User: This antibody covers a mostly helical surface, with an adjoining loop, on a helix-turn-helix transcriptional regulator from Synechococcales.

The target is: MPSLLPSLVTSPTELVSTAERVSPAEQRVLEHLRQGLSNKAIAAVLVLSHRTVESHVSSLLAKTGCGNRSQLLLWALGER

The starting Fv is: VH: EVQLQESGPGLVQPSQSLSITCTVSGFSHKKYFDHWVRQSPGKGLEWLGVIISKGKTVYNAAFISRLSISKDNSKSQVFFKMNSLQTNDTAIYFCVRELRGITGFGYWGQGTLVTVSA VL: DVLMTQTPLSLPVSLGDQASISCRSSQTLLDDNGNQNLEWYLQKPGQSPKLLIYKASNRFSGVPDRFSGSGSGTDFTLKISRVEAADLGVYYCFQQLGLPFTFGGGTKLEIK

Modelled complex:
């Protein structure tokens, strides 16, 4: 059964902390994204489905408040 | 409502450095990227680089060896410095604010003309 | 670098006409999440560029609906129905997918 525990950034005082909002799986995707890899290439390196990587990128866009992949790339390069 | 205004030297001699200050007013959005773009007769519009809200920078590789972008959030200012100017660096220089979450370069300064002449 | 090629270089029109401006990129602008990372800007004489269209087809806030963007992959079009005097100037396409971000060479919309 998947866990229903309060997720990352559950603390009201830390809602905008990037380290606490981004899951370990999402962090691994971010690291390859900042290297310029496509979702397909990231999926191959991490041994994940393309759809799983796409889902992580969509979650990252929502969590970071980025409007497109370019903003997410810049965020990953600058904000960590 | 959001306004950006560049203030630069106008005239620069070859091999000297260019410094431009962008002052941002009328703005309360917390998350943004501040880009620099120039416009010249020879190359048209060129993206030069960006500074992110925590001060990290990303530069166009063609300029990375001589370009430095920084900021002072307490004064709502972004600083652009480019070293070793040559005559083909003559251009109108723009600061541009892109709001995170809103795609596109939505807010441009009026631009400042920089002429590089011996 | 992604090369952005605009045609025509100059587009003379009469007020009230429809105008159509083309942009072609040297690489696809479709990202892995399905977005077309193409923008259109208008620069009126003596002014800075202003954003019109983002993600190929979405109008930016305050842009009239006579502006419409379309296209995908490497071929994009900006259409202006019923050209008004305020629409005259130079139109630029811009890709925001790969670093460095790059602009097209511009298309001047001018009166016949």
């Amino acid at each position: 059964m998947p866990s229903l525990l309060p997720s990352l950034v559950t603390s009201p005082t830390e809602l905008v902390s990037t380290a606490e909002r981004v899951s370990p799986a999402e962090q691994r995707v971010l690291e390859h994204l900042r290297q310029g890899l496509s979702n397909k290439a990231i999926a191959a390196v991490l041994v994940l489905s393309h759809r799983t990587v796409e889902s992580h990128v969509s979650s990252l866009l929502a969590k970071t408040g980025c409007g497109n992949r370019s903003q997410l790339l810049l965020w990953a390069l600058g904000e960590r | 409502e959001v306004q950006l205004q560049e203030s630069g030297p106008g005239l620069v001699q070859p091999s000297q450095s260019l410094s431009i200050t962008c002052t941002v007013s009328g703005f309360s959005h917390k998350k943004y990227f501040d880009h620099w773009v120039r416009q010249s007769p020879g190359k048209g519009l060129e993206w030069l680089g960006v500074i992110i809200s925590k001060g990290k920078t990303v530069y166009n590789a063609a300029f990375i060896s001589r370009l430095s972008i920084s900021k002072d959030n307490s004064k709502s200012q972004v600083f652009f410095k480019m070293n070793s100017l040559q005559t083909n660096d003559t251009a109108i220089y723009f600061c541009v604010r892109e709001l995170r979450g809103i795609t596109g370069f939505g807010y441009w300064g009026q631009g400042t003309l920089v002429t590089v002449s011996a | 670098d992604v090369l952005m090629t605009q045609t025509p270089l100059s587009l003379p029109v009469s007020l009230g006409d429809q105008a159509s401006i083309s942009c072609r990129s040297s690489q696809t602008l479709l990202d892995d999440n399905g977005n077309q990372n193409l923008e259109w800007y208008l620069q009126k004489p003596g002014q800075s560029p202003k954003l019109l269209i983002y993600k190929a087809s979405n109008r930016f806030s305050g842009v009239p609906d006579r502006f419409s963007g379309s296209g995908s992959g490497t071929d994009f079009t900006l259409k202006i129905s019923r050209v008004e005097a305020a629409d005259l100037g130079v139109y630029y396409c811009f890709q925001q997918l790969g670093l460095p971000f790059t602009f097209g060479g511009g298309t001047k919309l001018e009166i016949k």

How does it sit there?

Model: CDR-H3 meets the loop around Gly65 and the following helix at Gln71, CDR-H2 covers Leu74 and Gly78, and CDR-L1 reaches Asn39 and Val57. Numbering is sequential along each chain; antibody residues carry VH or VL, and the others are the target's. All structures and outcomes here are model predictions, untested by experiment.

User: VH Arg100 in CDR-H3 hydrogen-bonds to the Thr64 backbone and packs against Gly65, Cys66 and Trp75. Would R100I hurt the predicted grip?

Model: No, it would improve it greatly, and this design becomes the running best. Isoleucine keeps only the Cys66 contact, while VH Phe33 gains Trp75. A compact hydrophobic side chain probably suits this spot better than a long, charged one.

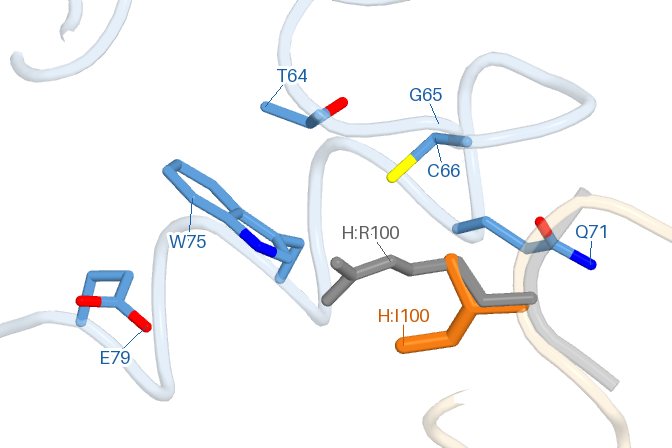
VH R100I near Thr64, Cys66 and Trp75, with the old side chain gray, the new one orange and target residues blue. Throughout, dashed lines are the polar contacts of just the one model drawn; a bond that most other predictions lack is treated as absent in the text.

User: In that design, VL Asn33 in CDR-L1 touches Val57 and hydrogen-bonds to Asn39, Ser58 and the Glu54 backbone. Is predicted binding stronger or weaker with N33L?

Model: Neither; about equal, so the running best stays. Leucine keeps Val57 without the hydrogen bonds. Perhaps they gain little over bonds to water, or hydrophobic contact compensates.

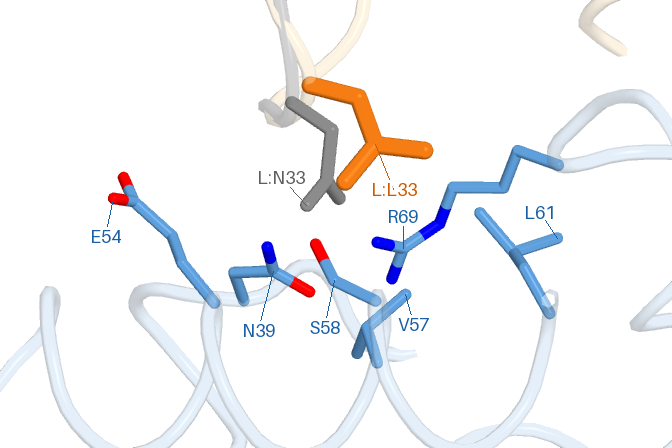
VL N33L beside Asn39, Glu54, Val57 and Ser58.

User: VL Leu99 in CDR-L3 only grazes Leu73. Briefly: L99Y and predicted binding?

Model: It impairs it badly. Tyrosine packs against Ser70 and Leu74 and bonds to the Ser70 backbone, but VH Lys56 loses Arg80. Accommodating the ring may disturb the fit elsewhere.

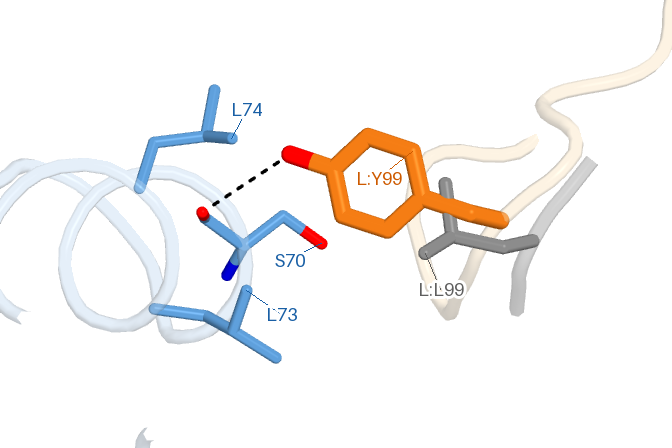
VL L99Y near Ser70, Leu73 and Leu74, with the old binder laid onto the new pose.

User: VH Ile52 in CDR-H2 rests on Leu74, Leu77 and Gly78. Is I52Y a predicted improvement over the running best?

Model: No, it's a long step backward. Tyrosine contacts Trp75, Gly78 and Glu79, hydrogen-bonding to the last, but leaves both leucines. That bond seems a poor trade for aliphatic packing.

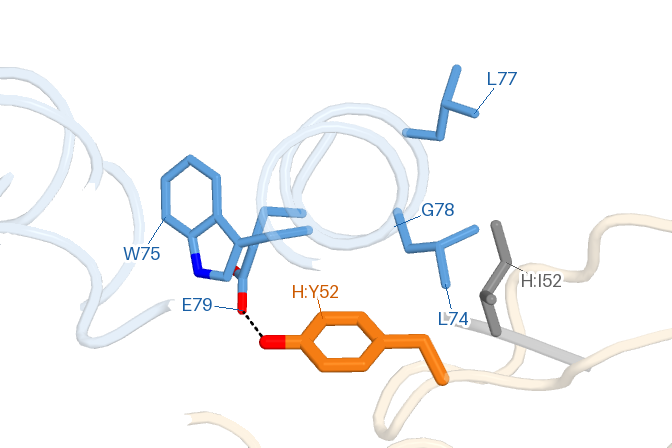
VH I52Y among Leu74, Trp75, Leu77, Gly78 and Glu79.

User: Nearby, VH Val50 also sits against Leu74. Would V50S hurt the modelled grip?

Model: Yes, it would weaken binding sharply. Serine makes no lasting contact, and is probably too small and polar to cover Leu74.

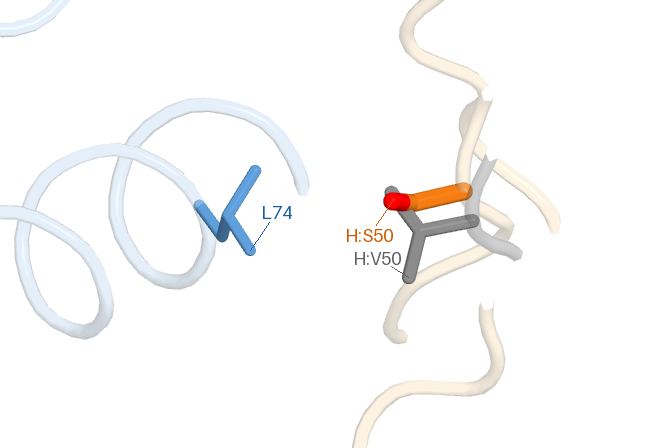
VH V50S beside Leu74.

User: The backbone of VH Gly101 in CDR-H3 hydrogen-bonds to Gln71 and the Gly65 backbone. Stronger or weaker with G101H?

Model: Much weaker, by prediction. The pose shifts, and histidine merely brushes Gly65, Gly67 and Gln71. VH Leu99 loses its bond to Gln71, though VH Ile100 gains one. So close an approach likely leaves no room for a side chain.

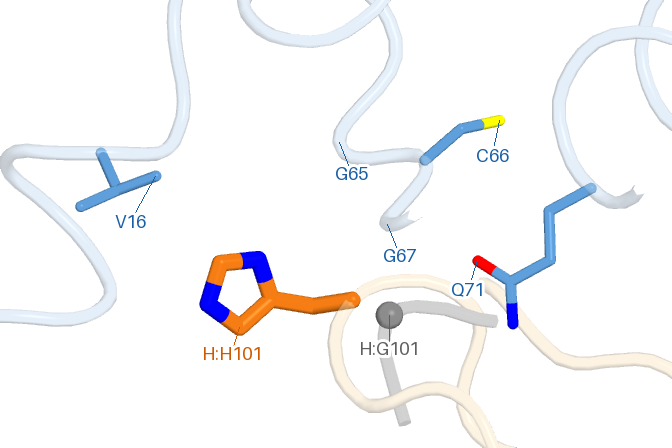
VH G101H near Gly65, Cys66, Gly67 and Gln71.

User: VH His35, by CDR-H1, hardly reaches Leu74. What does H35F do to predicted binding?

Model: It impairs it severely. Phenylalanine finds no stable contact, and VH Val50 comes off Leu74. Histidine may support neighboring side chains in a way the larger, nonpolar ring cannot.

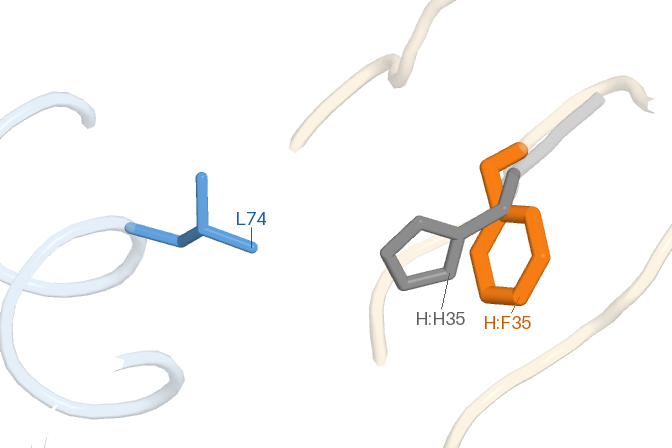
VH H35F near Leu74.

User: VH Ile102 in CDR-H3 bonds to Gln71 through its backbone, VL Asp32 in CDR-L1 packs on Asn39 and bonds to its backbone, and VL Leu99 skims Leu73. Do VH I102N, VL D32N and VL L99F together improve on the running best?

Model: No, the prediction is a step backward. VH Asn102 keeps its bond, VL Asn32 keeps only the packing, and VL Phe99 lies against Leu73 and Leu74. Bonds to Gly67, Gln71 and Arg80 disappear elsewhere. These may outweigh the added packing, but no single substitution can be blamed.

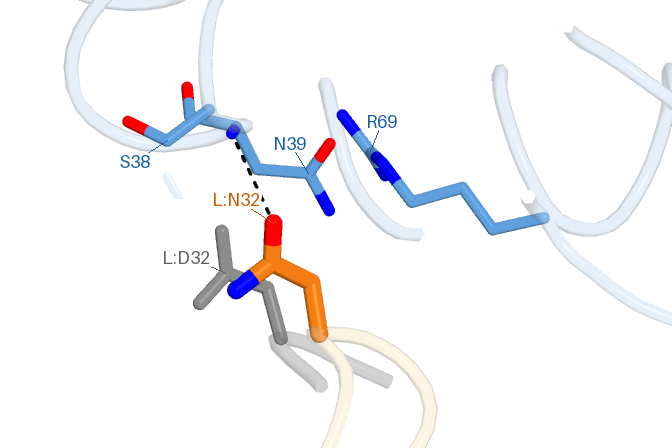
VL D32N near Ser38, Asn39 and Arg69, with the old binder laid onto the new pose.

User: VH Lys56 in CDR-H2 bonds to the Arg80 backbone, while in CDR-H3, VH Ile102 bonds to Gln71 and VH Thr103 to the Gly67 backbone. Would VH K56R, I102P and T103G hurt the grip?

Model: Yes, they are expected to weaken it. Arginine bonds to the backbones of both Gly78 and Arg80, but proline loses Gln71 and glycine scarcely touches the target. Proline has no backbone NH to donate, a plausible cost, though the effects are inseparable here.

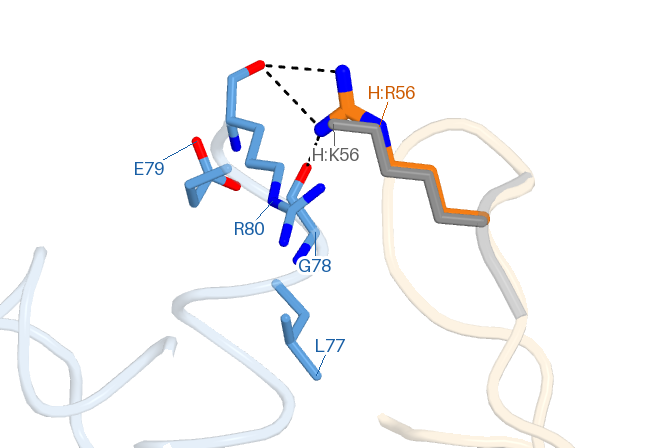
VH K56R near Gly78, Glu79 and Arg80.

User: VH Leu99 in CDR-H3 meets Gln71 through a backbone hydrogen bond. Is L99I predicted to be stronger or weaker?

Model: About equal, and it isn't kept. The bond persists, presumably because a similar side chain leaves the backbone in place.

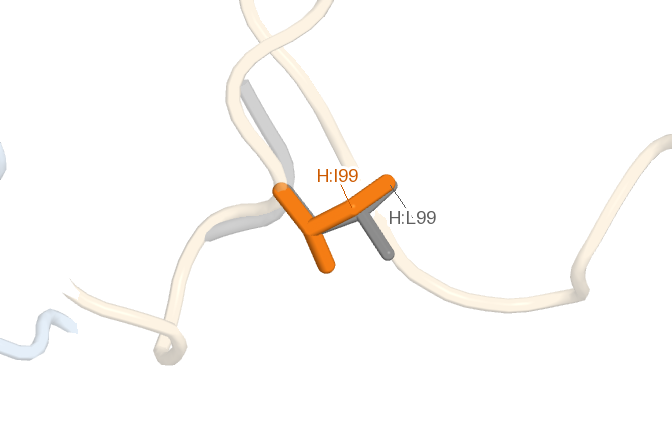
VH L99I, with no target residue close enough to be drawn.

User: Back to VH Gly101 and its bonds to Gly65 and Gln71. Briefly: G101S?

Model: Predicted binding suffers greatly. The model cannot place the antibody reliably, so new contacts can't be read. Together with histidine, this suggests that even a small side chain is too much.

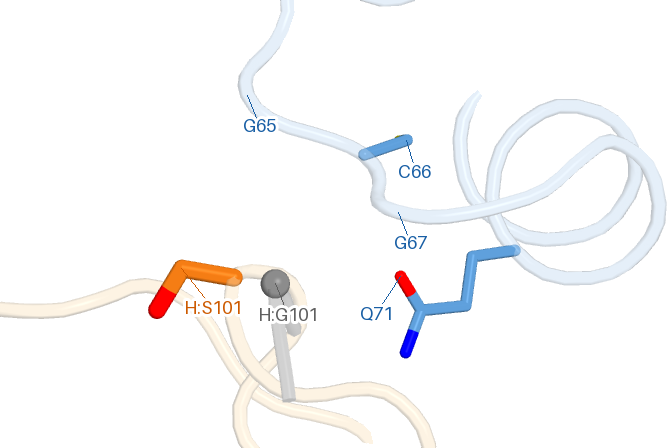
VH G101S near Gly65, Gly67 and Gln71.

User: VH Ser53 in CDR-H2 lies against Gly78. Is S53G an improvement?

Model: No, it is predicted to fall behind. Glycine makes only glancing contact with Gly78. Losing the side chain may remove useful packing and loosen the loop.

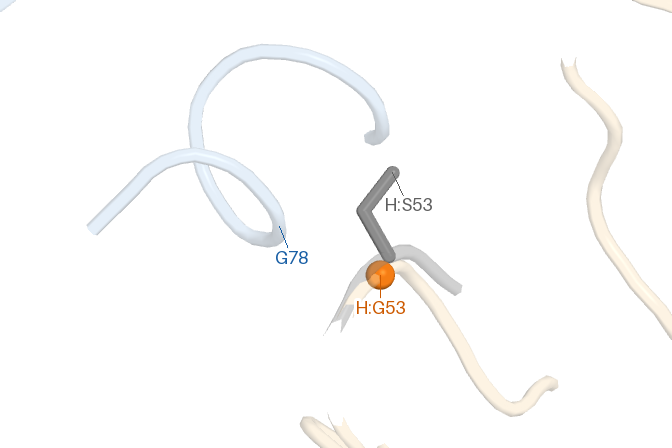
VH S53G beside Gly78.

User: VL Asp32 touches Asn39 and bonds to its backbone. Would D32E hurt the grip?

Model: Yes, modelled binding weakens. Glutamate keeps both interactions and adds Ser38, so the contacts don't explain the decline.

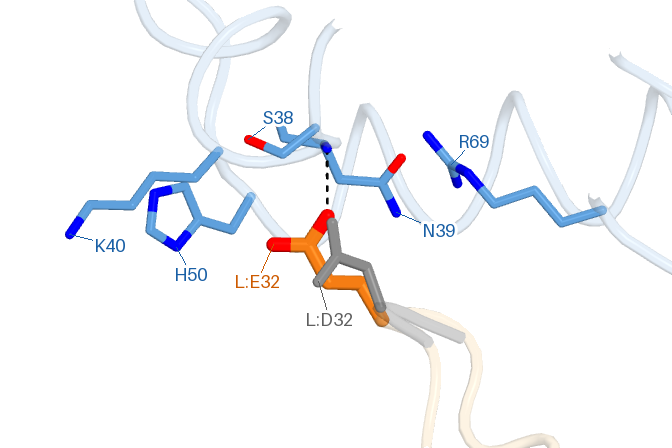
VL D32E near Ser38, Asn39 and Lys40.

User: VH Lys54 in CDR-H2 lightly brushes Gly78, Glu79 and Arg80. Stronger or weaker with K54L?

Model: Weaker, in the prediction. Leucine holds no contact, and VH Ser53 slips off Gly78. A positive charge near Glu79 may help even without a steady salt bridge.

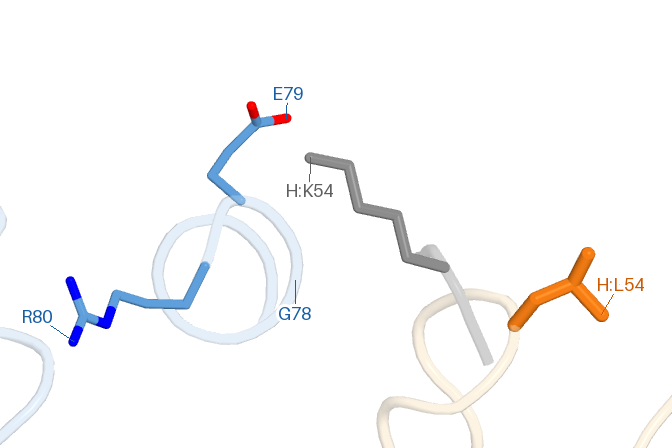
VH K54L near Gly78, Glu79 and Arg80.

User: VH Val50 covers Leu74, VL Asn33 touches Val57 and bonds to Asn39, Glu54 and Ser58, and VL Leu99 grazes Leu73. What do VH V50L, VL N33T and VL L99A do together?

Model: They impair predicted binding heavily. VH Leu50 still meets Leu74, but VL Thr33 hardly touches the target and VL Ala99 loses contact. VH Lys54 gains a salt bridge to Glu79, while VH Ile52 leaves Leu74 and Leu77, and VH Phe33 leaves Trp75. That lost packing may be the cost, whichever substitution causes it.

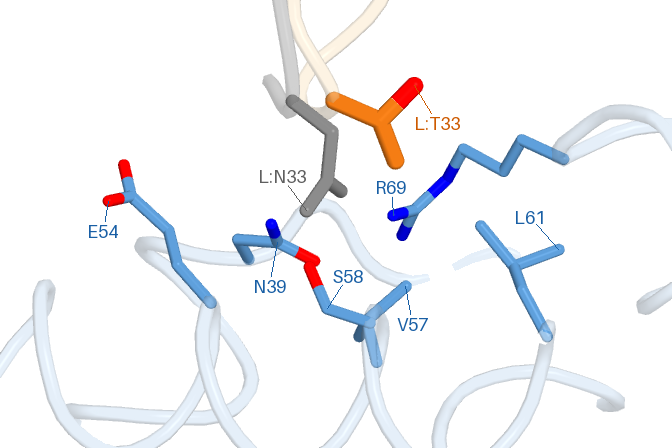
VL N33T near Asn39, Val57, Leu61 and Arg69.

User: VH Ile100 packs against Cys66, and the two VL residues have those same starting contacts. Is VH I100M with VL N33G and VL L99I an improvement over the running best?

Model: No, it's a large predicted setback. Methionine spans Gly65, Cys66 and Trp75, glycine loses contact, and isoleucine still just skims Leu73. Vacating Val57, which the tolerated leucine covers, could matter, as could a long side chain returning to VH 100; this design can't separate them.

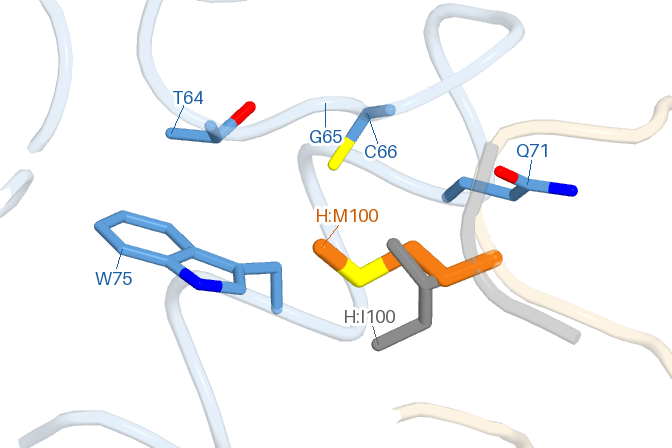
VH I100M near Gly65, Cys66 and Trp75.

User: VH Lys31 in CDR-H1 has no regular contact, VH Ser53 rests on Gly78, and VH Lys56 bonds to the Arg80 backbone. Would VH K31R, S53A and K56R hurt the grip?

Model: No, they are predicted to improve it, making this the running best. VH Arg31 bonds to the Thr64 backbone, VH Ala53 keeps Gly78, and VH Arg56 bonds to the Gly78 and Arg80 backbones. Arginine's broad guanidinium group suits exposed carbonyls, which may explain the gain. The credit is shared, however, and K56R also appears in an earlier, poorer combination.

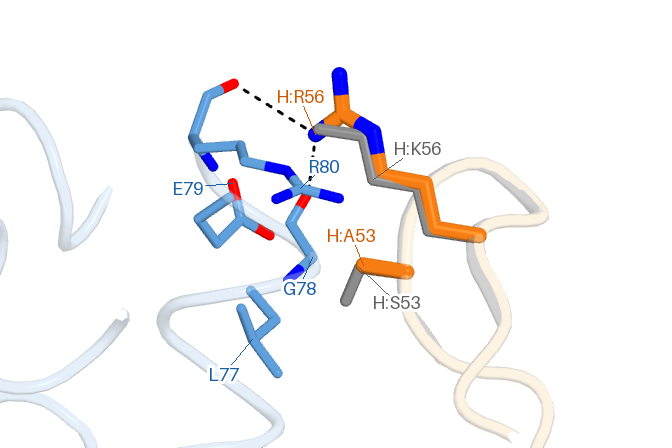
VH K56R and S53A near Leu77, Gly78, Glu79 and Arg80.

User: In that design, VH Ile52 packs against Leu74, Leu77 and Gly78, while in CDR-L1, VL Asp31 grazes Arg69 and VL Asn37 grazes Asn68. Stronger or weaker with VH I52L, VL D31Q and VL N37D?

Model: Far weaker, by prediction. Leucine keeps the same partners, glutamine still grazes Arg69, and aspartate packs against Asn68. However, VH Ala53 and VH Arg56 lose Gly78, and VL Asp32 loses its bond to Asn39. Altered shape or relocated charge may unsettle these edges, but the cause isn't isolated.

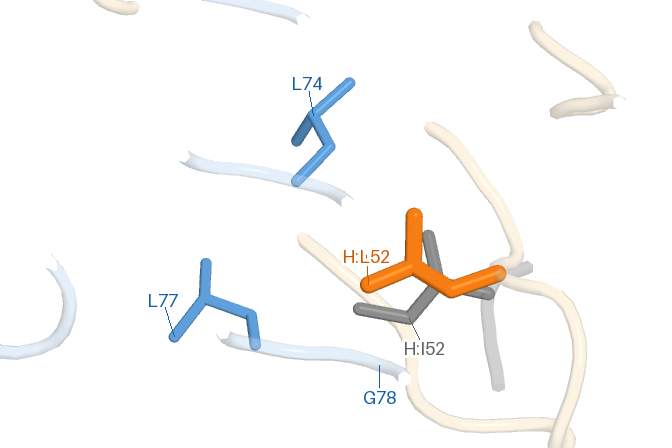
VH I52L against Leu74, Leu77 and Gly78.

User: Which design is best overall, and what does this target want?

Model: The best carries VH R100I, K31R, S53A and K56R, with VL unchanged. Its interface is modelled confidently, and its predicted binding is far better than the start's.

Its sequence is: VH: EVQLQESGPGLVQPSQSLSITCTVSGFSHKRYFDHWVRQSPGKGLEWLGVIIAKGRTVYNAAFISRLSISKDNSKSQVFFKMNSLQTNDTAIYFCVRELIGITGFGYWGQGTLVTVSA VL: DVLMTQTPLSLPVSLGDQASISCRSSQTLLDDNGNQNLEWYLQKPGQSPKLLIYKASNRFSGVPDRFSGSGSGTDFTLKISRVEAADLGVYYCFQQLGLPFTFGGGTKLEIK

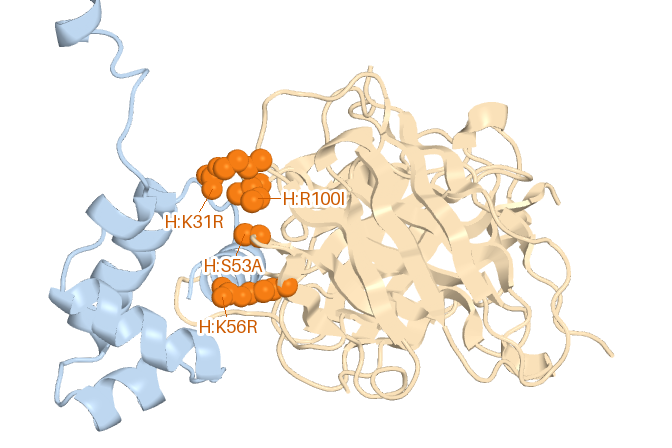
The final complex, with the target pale blue, the binder pale orange and side chains that differ from the start as orange spheres.

The predictions favor a CDR-H3 held close to Gly65 and Gln71, with glycine at VH 101, compact hydrophobic isoleucine at VH 100, and backbone bonds from VH 99 and 102 alongside the VH Glu98 bond. Around Leu74, Trp75 and Leu77, they favor VH Phe33, Val50 and Ile52, with VH His35 retained nearby.

At the edges, they favor a small side chain at VH 53, lysine at VH 54, aspartate at VL 32 and, as part of a combination, arginines at VH 31 and 56 reaching the target's backbone. VL 33 accepts asparagine or leucine against Val57, and VH 99 accepts leucine or isoleucine.

They disfavor side chains at VH 101, serine at VH 50, glycine at VH 53, and the larger aromatic rings tried at VH 35, VH 52 and VL 99. Extra contacts often fail to improve predicted binding, so preserving the close backbone fit and hydrophobic packing comes first.